Engineer: A leucine on a loop of our target, an ester cyclase from a Chloroflexota bacterium, sits among hydrophobic side chains of an 87-residue helical minibinder.

The target sequence is: MSGEDNKNLNLRWIGAFNRRDWPAEAASRTGDYVAHMQGAPGPLDSQGWAEFMSLFATAFPDGEIAVEASISEGDVVASRWTMTGTHNGDFLGVPPTGRPVTMRGIDFSRVVDGKIAEHWAQFDVIGVMQQIGAMPAPA

The starting binder is: SEYTEEEFVEEVRKEAKRLGVSEKKLDKFLNFLKDKGFTLEEVKKSFDDQSGEFVRVVFKNNNGEFDDEELFFFLFILLRALKRLRR

Predicted complex (target, then binder):
């Protein structure tokens, strides 16, 4: 696939999350998909990634990811994005606070046969925890 | 629909194994909770009640023993284990 095709695949994948179109989100990934999340004690398989996304979709029902920059080289797409939303659902046992949140992220996605096979990501999950009052904000 | 502490620990170990987390690393986390005075039953109750207090206390008492992101993902493992045990 071309670099533009790979960037469009990645945008569609993110768009599926924004629409809560879980069948489309899952169809964008290979069956042996692996996500390497910064700070995680191990990689997430396809089910683990789906549950990780569900954590955010539940906590931030209006959450939307905006891609700010995207580049491709070979079979890899790199993206920088921001998710914005409102804390209107449970997040790791923290009840809704009604606070707005912004979570920035950067990722690499490796594409195989028109699907995302491997994903390396840093989500600013600690920033979210601080914004909802689950841990202290820095001084 | 109640679970024993042993059943909860076993489910947590299963989830950690699925994520490639070593037994040693998981035991470090479980011992951290124990040293801070949390039984796994109290952890379960805190998530069920959605009080937020457990999460806040855990992060407040992380005296550099874990990276904050690592701790976040261990809490995610606990939550996944609880969801597997619920009917």
């Amino acid at each position: 696939m071309s670099g533009e095709d790979n960037k469009n695949l990645n945008l569609r994948w993110i768009g599926a999350f924004n629409r809560r179109d879980w069948p489309a989100e899952a169809a964008s990934r290979t069956g042996d998909y692996v996500a390497h999340m910064q700070g995680a004690p191990g990689p997430l398989d396809s089910q683990g990634w789906a549950e990780f996304m569900s954590l955010f979709a539940t906590a931030f029902p209006d959450g939307e990811i905006a891609v700010e920059a995207s580049i491709s080289e070979g079979d890899v797409v790199a993206s920088r994005w921001t998710m914005t939303g409102t804390h209107n659902g449970d997040f790791l046992g923290v009840p809704p606070t009604g606070r707005p949140v912004t979570m920035r992220g950067i990722d690499f996605s490796r594409v195989v046969d028109g699907k995302i096979a491997e994903h390396w990501a840093q989500f600013d999950v600690i920033g979210v925890m601080q914004q909802i009052g689950a841990m202290p904000a820095p001084a | 629909s109640e679970y024993t502490e042993e059943e909860f620990v076993e489910e947590v170990r299963k989830e950690a194994k699925r994520l490639g987390v070593s037994e040693k690393k998981l035991d470090k986390f479980l011992n951290f909770l124990k040293d801070k005075g949390f039984t796994l039953e109290e952890v379960k109750k805190s998530f069920d009640d959605q009080s937020g207090e457990f999460v806040r206390v855990v992060f407040k008492n992380n005296n550099g023993e874990f990276d904050d992101e690592e701790l976040f993902f261990f809490l995610f493992i606990l939550l996944r284990a609880l969801k597997r045990l619920r009917r």

Analyst: Every structure here is a computed model, and every outcome is predicted from those models rather than measured. The starting binder is our reference until a variant surpasses it.

Engineer: What happens with isoleucine in place of the binder's Phe59 and leucine in place of its Phe73?

Analyst: Predicted binding is sharply reduced. Phe59, on helix 4, normally meets target Met129 and Met135, while Phe73, on helix 5, covers target Met37, Gly39 through Pro41, and Phe52. The variant cannot be placed reliably, so its contacts are unknown.

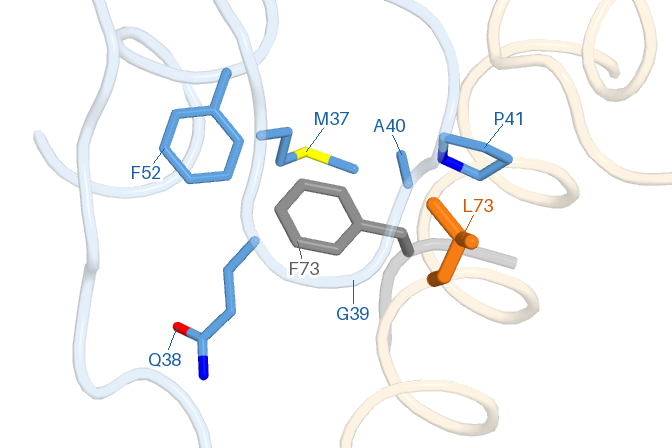
Leucine (orange) in place of Phe73 (gray), with target residues in blue, including Met37, Pro41 and Phe52. Only one of the repeated predictions is pictured each time, with dashes for its possible hydrogen bonds; some don't hold up in repeat predictions, and the text doesn't count them.

Engineer: And serine in place of Phe72, with methionine in place of Leu79?

Analyst: The modelled interface deteriorates. Phe72 nestles among target Phe91, Leu92, Val125 and Met129, a greasy patch that small, polar serine only grazes. Met79 keeps target Leu92 and adds Leu55, but binder Gly52 loses its backbone hydrogen bond to target Gly93.

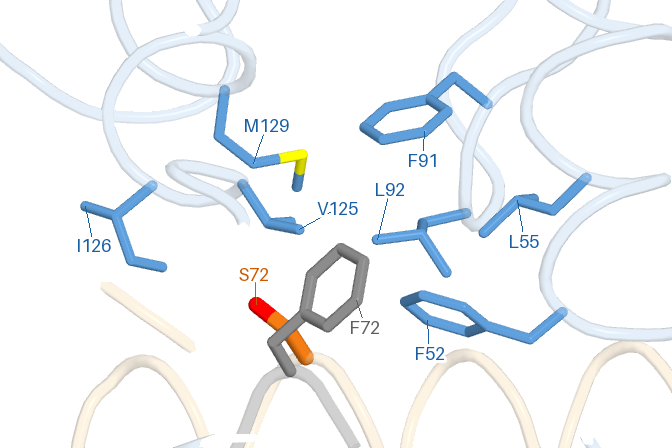
Serine in place of Phe72, near target Phe91, Leu92, Val125 and Met129.

Engineer: What about leucine in place of Phe72 and lysine in place of Arg80?

Analyst: Predicted binding is greatly reduced. Lysine preserves the salt bridge to target Glu51. Leucine reaches target Val125, Ile126 and Met129 but misses Phe91 and Leu92, suggesting it is too small to span the patch.

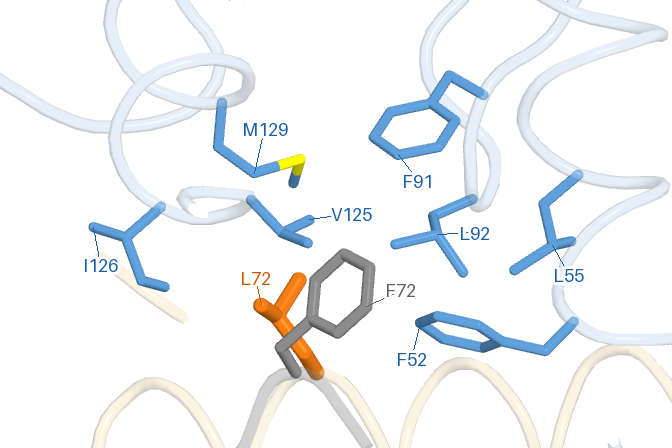
Leucine in place of Phe72, with target Phe91, Leu92, Val125 and Ile126.

Engineer: Glutamate in place of both Leu19 and Phe76?

Analyst: The modelled interface deteriorates severely, and no dependable arrangement emerges. In the reference, Leu19 on helix 1 touches target Leu44, and Phe76 lies against target Glu51 and Phe52. Negative charges probably suit neither the hydrophobic neighbours nor the acidic one.

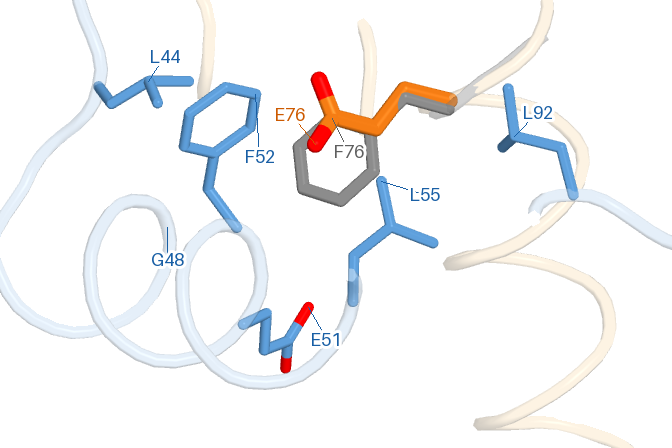
Glutamate in place of Phe76, overlaid on the reference pose beside target Glu51 and Phe52.

Engineer: Suppose we have leucine in place of Phe73 and phenylalanine in place of Arg80.

Analyst: Predicted binding is much reduced. Leu73 holds only target Ala40, giving up most of what the ring covers. Phe80 rests on target Gly48 and Glu51 but cannot form a salt bridge. Either loss could contribute.

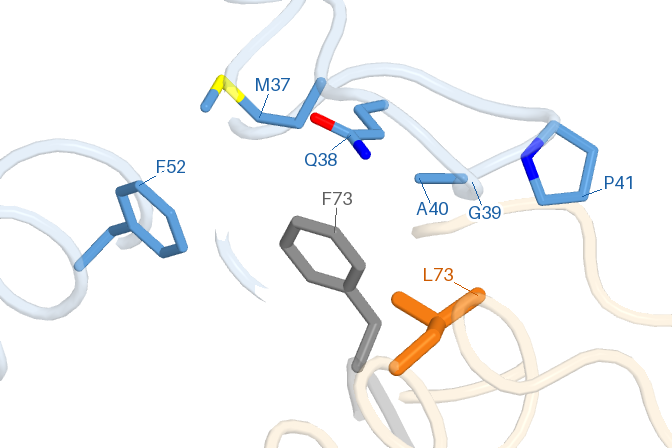
Leucine in place of Phe73, facing target Met37, Ala40 and Pro41.

Engineer: How about leucine in place of Phe59 and isoleucine in place of Asp68?

Analyst: The modelled interface deteriorates. Leu59 retains target Met135 but loses Met129, while Ile68 meets target Ile126 and Met135 just as aspartate does. Aromatic rings pack well against methionine, which may be what is missing.

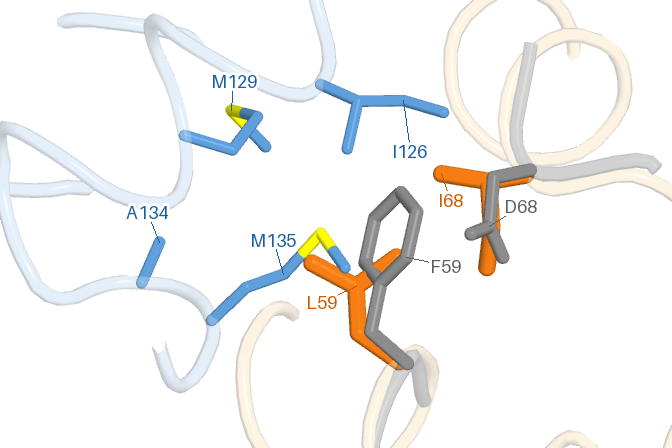
Leucine in place of Phe59 and isoleucine in place of Asp68, with target Ile126, Met129 and Met135.

Engineer: Glutamine in place of Gly52, with leucine in place of Glu70?

Analyst: Predicted binding is essentially unchanged, so the reference stays. Gln52, in a loop, trades the backbone hydrogen bond with target Gly93 for packing against Val94 and Pro95. Leu70 picks up target Pro41 as binder Phe74 lets it go. The exchanges plausibly cancel.

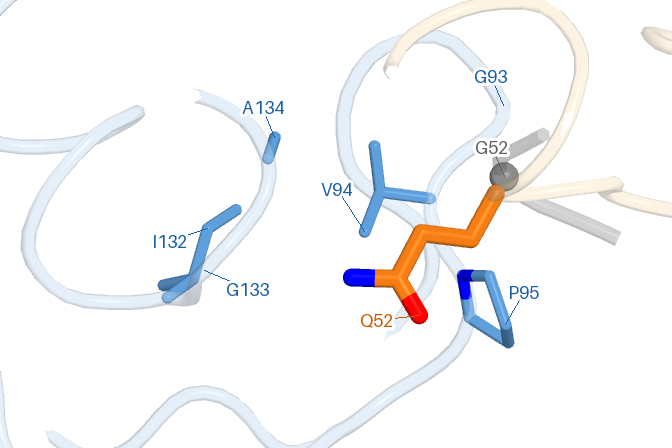
Glutamine in place of Gly52, beside target Gly93, Val94 and Pro95.

Engineer: What about phenylalanine in place of Leu19 and tyrosine in place of Arg80?

Analyst: The modelled interface improves, and this variant becomes the reference. Phe19 keeps target Leu44 and extends to Gly48, where the lack of a side chain leaves room for a ring. Tyr80 gives up the salt bridge but still lies against target Glu51, and it hydrogen-bonds to Gln47. Both could help, though their contributions cannot be separated here.

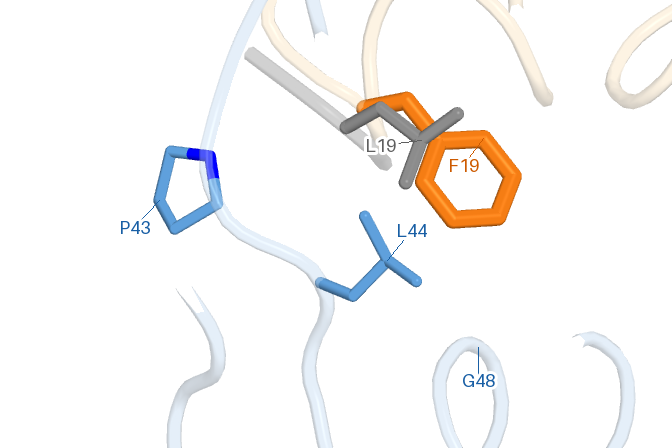
Phenylalanine in place of Leu19, with target Pro43, Leu44 and Gly48.

Engineer: From that reference, leucine in place of Phe72 and methionine in place of Phe73?

Analyst: Predicted binding is drastically reduced, with no trustworthy placement of the binder. These adjacent rings link the target's Leu92 patch to its Pro41 loop, and hydrophobicity alone seems insufficient for that job.

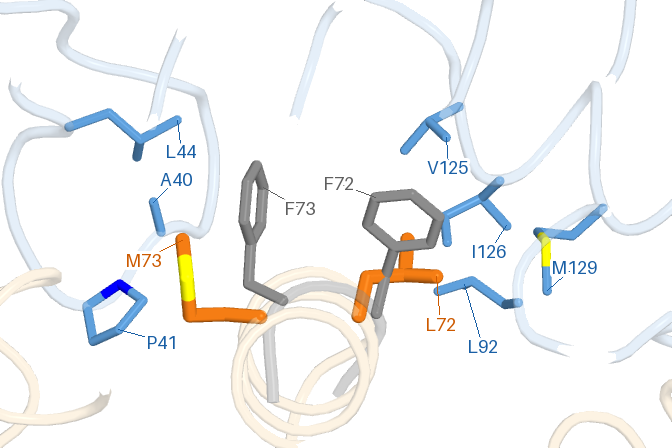
Leucine in place of Phe72 and methionine in place of Phe73, overlaid on the reference pose near target Pro41, Leu92 and Val125.

Engineer: And leucine in place of Phe73, with arginine in place of Tyr80?

Analyst: The modelled interface deteriorates badly. Arginine restores the salt bridge to target Glu51, but Leu73 again reaches only target Ala40. Binder Arg18 also loses target Asp45 and Gln47, and binder Phe19 leaves target Gly48, so the disturbance extends to helix 1.

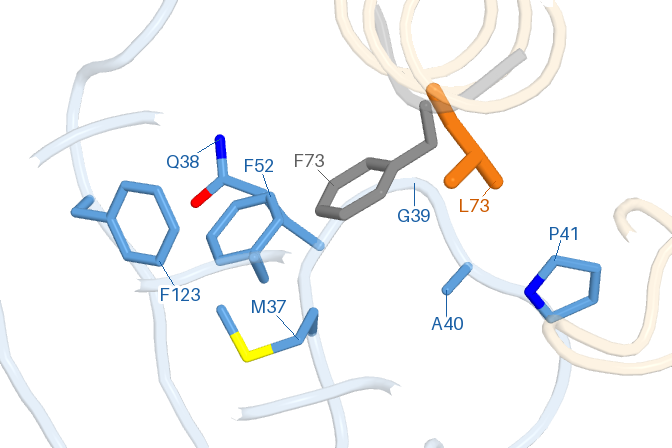
Leucine in place of Phe73, near target Ala40, Pro41 and Phe52.

Engineer: Tyrosine in place of both Arg18 and Phe72?

Analyst: Predicted binding is strongly reduced. Tyr18 hydrogen-bonds to target Asp45 and the Gly48 backbone but forfeits the charge pairing. Tyr72 bonds to the backbone of target Gln38 and meets Phe52 while losing Phe91 and Met129. Its hydroxyl may draw the ring out of position.

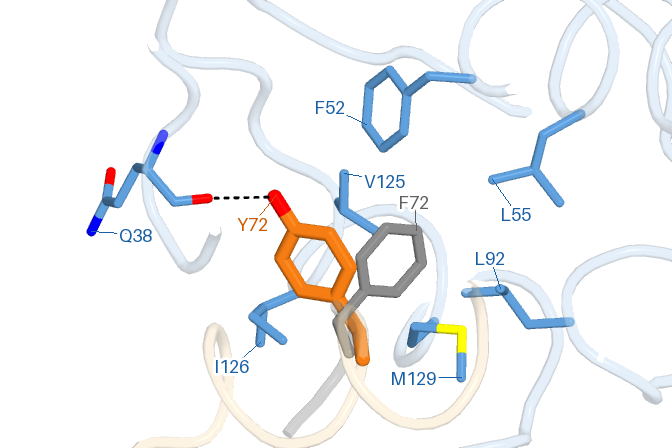
Tyrosine in place of Phe72, with target Gln38, Phe52, Leu92 and Val125.

Engineer: What follows from glycine in place of Glu70 and isoleucine in place of Phe73?

Analyst: The modelled interface deteriorates sharply. Ile73 touches target Gly39 and Ala40 but abandons Met37, Pro41 and Phe52, apparently lacking the ring's reach. Position 70 hardly meets the target either way, though glycine could loosen helix 5.

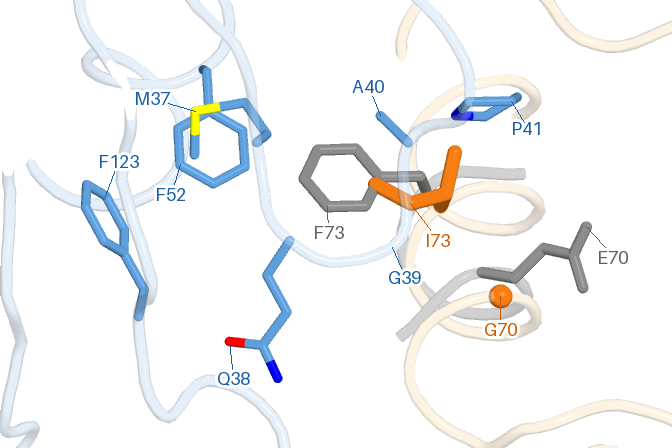
Isoleucine in place of Phe73 and glycine in place of Glu70, beside target Gly39, Ala40 and Pro41.

Engineer: Tryptophan in place of Arg18, with threonine in place of Arg84?

Analyst: Predicted binding is heavily reduced, and the binder's position becomes uncertain. In the reference, Arg84 merely brushes target Gln47, whereas Arg18 hydrogen-bonds to it and pairs with target Asp45. Losing Arg18 looks the likelier cause, though that is an inference.

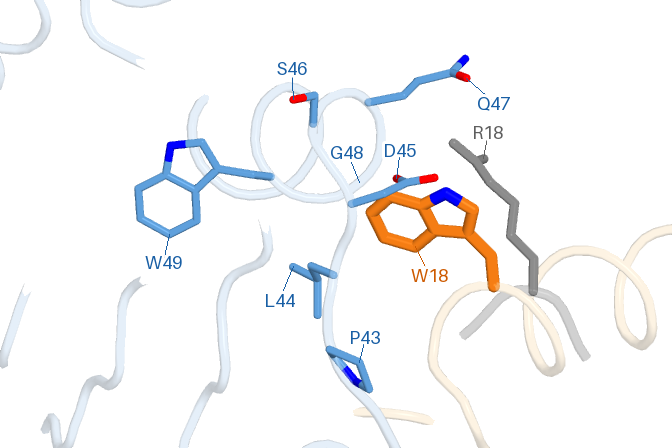
Tryptophan in place of Arg18, overlaid on the reference pose near target Asp45 and Gln47.

Engineer: How about isoleucine in place of Glu69 and methionine in place of Phe73?

Analyst: The modelled interface deteriorates greatly. Ile69 keeps target Gly39 and Ile126, and Met73 retains target Ala40, Pro41 and Phe52 while exchanging Met37 for Leu44. These contacts do not explain the drop, although a flexible chain may substitute poorly for a rigid ring.

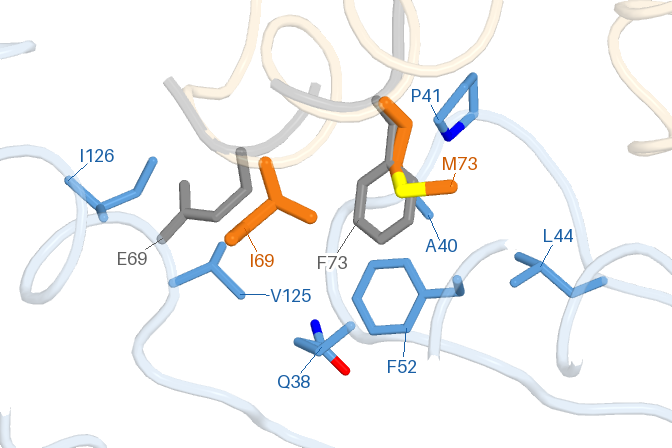
Methionine in place of Phe73 and isoleucine in place of Glu69, with target Pro41, Leu44, Phe52 and Ile126.

Engineer: Methionine in place of Gln50 and leucine in place of Lys83?

Analyst: Predicted binding is severely reduced, and the binder sits differently. Loop residue Gln50 rests on target Asp90, but Met50 finds no lasting partner. Position 83 goes from skimming target Glu51 to skimming target Val76. The added hydrophobic surface may encourage another orientation.

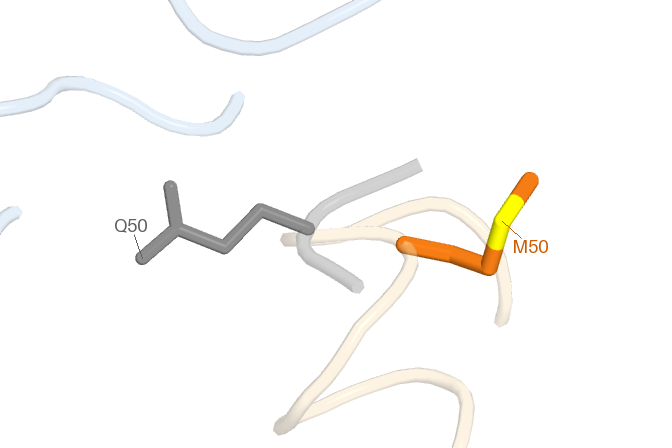
Methionine in place of Gln50, with the reference binder overlaid on the new pose and no target residue near enough to draw.

Engineer: And serine in place of Glu69, with lysine in place of Tyr80?

Analyst: Predicted binding is reduced. Serine, probably too short, makes only glancing contact with target Gln38, Gly39 and Ile126. Lys80 stays against target Glu51 without tyrosine's hydrogen bond to Gln47, and binder Arg18 switches its salt bridge from target Asp45 to Glu51.

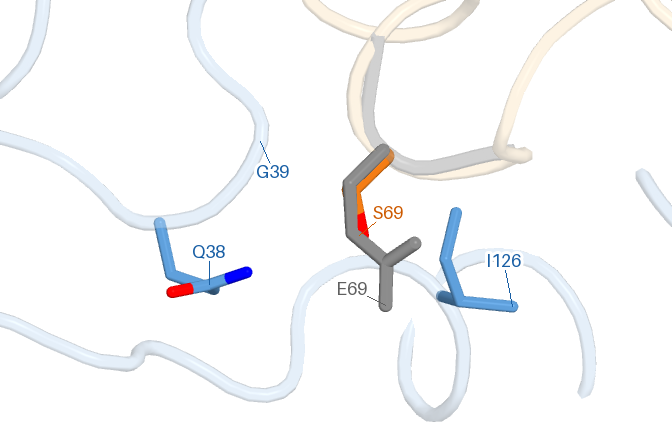
Serine in place of Glu69, near target Gln38, Gly39 and Ile126.

Engineer: Asparagine in place of Asp27, with aspartate in place of Glu69?

Analyst: Predicted binding is improved, and both replacements join the reference. Asp69 settles against target Gln38 instead of Gly39 and Ile126. Binder Phe72 and Phe76 both gain target Leu55, while binder Phe73 trades target Phe52 for Leu44. The shorter acid may let helix 5 seat better. Asn27, on helix 2, has no persistent target contact, but an indirect effect remains possible.

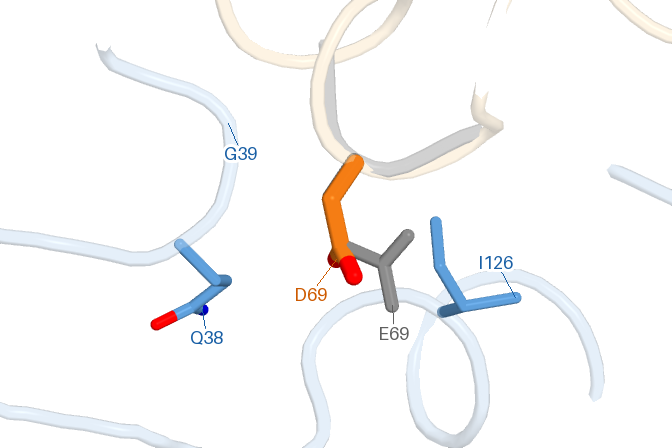
Aspartate in place of Glu69, near target Gln38, Gly39 and Ile126.

Engineer: From there, isoleucine in place of Arg56 and glutamine in place of Glu70?

Analyst: The modelled interface deteriorates. Position 56 still meets target Ala134 and position 70 still grazes target Gly39, so the local contacts offer no explanation. Binder Phe76 does lose target Leu55, and isoleucine may suit helix 4 less well than arginine.

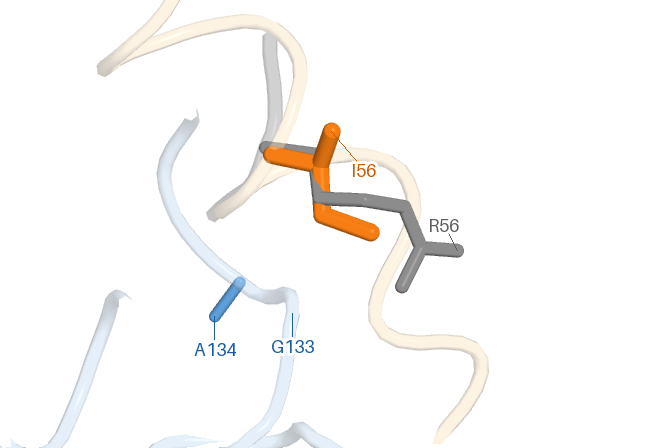
Isoleucine in place of Arg56, beside target Gly133 and Ala134.

Engineer: What about proline in place of Gln50 and phenylalanine in place of Leu79?

Analyst: Predicted binding is about unchanged, and the reference stands. Pro50 keeps target Asp90 and adds Gly93. Phe79 keeps target Leu92 and gains Leu55, but binder Phe72 and Phe76 lose that same residue, so the packing seems mostly redistributed.

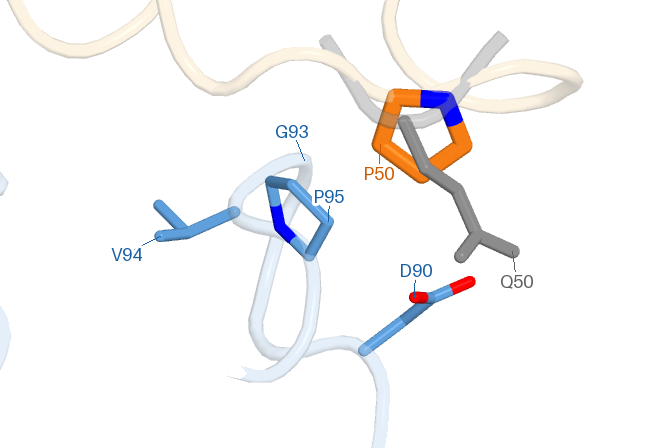
Proline in place of Gln50, with target Asp90, Gly93 and Val94.

Engineer: Which design comes out best overall?

Analyst: The one carrying Phe19, Asn27, Asp69 and Tyr80. Its predicted binding is improved over the start, and its interface is modelled with confidence.

Its sequence is: SEYTEEEFVEEVRKEAKRFGVSEKKLNKFLNFLKDKGFTLEEVKKSFDDQSGEFVRVVFKNNNGEFDDDELFFFLFILLYALKRLRR

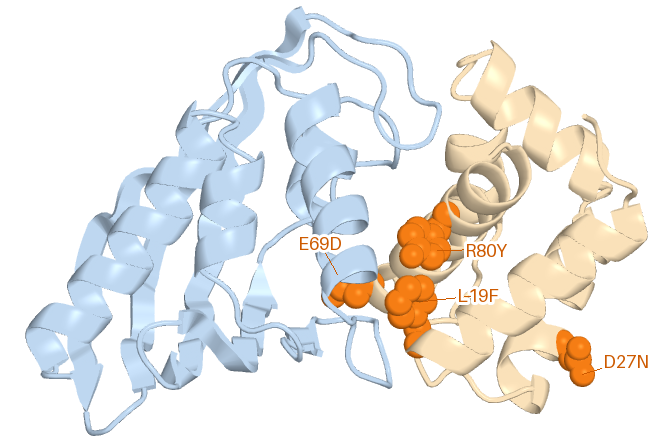
The whole final complex, with the target pale blue, the binder pale orange and side chains that differ from the start as orange spheres.

Engineer: So what does this target want from a binder?

Analyst: The predictions favor an aromatic face on helix 5. Binder Phe72 spans the hydrophobic patch around target Leu92, Phe73 covers the target loop around Pro41, and Phe76 lies on target Glu51, Phe52 and Leu55. From helix 4, Phe59 meets target Met129 and Met135. Every variant that replaces one of these rings fares worse, though each carries two replacements.

Around that core, they favor Arg18 paired with target Asp45, phenylalanine at 19 together with tyrosine at 80, and aspartate at 69 together with asparagine at 27. The polar partners can shift: in the final model, binder Lys83 pairs with target Glu51, and binder Arg84 rather than Tyr80 hydrogen-bonds to target Gln47.

The predictions argue against smaller, more flexible or more polar side chains in the aromatic core, and against trading Arg18 for a ring. Extra packing at the edge brings no expected gain in the variants where it displaces existing contacts.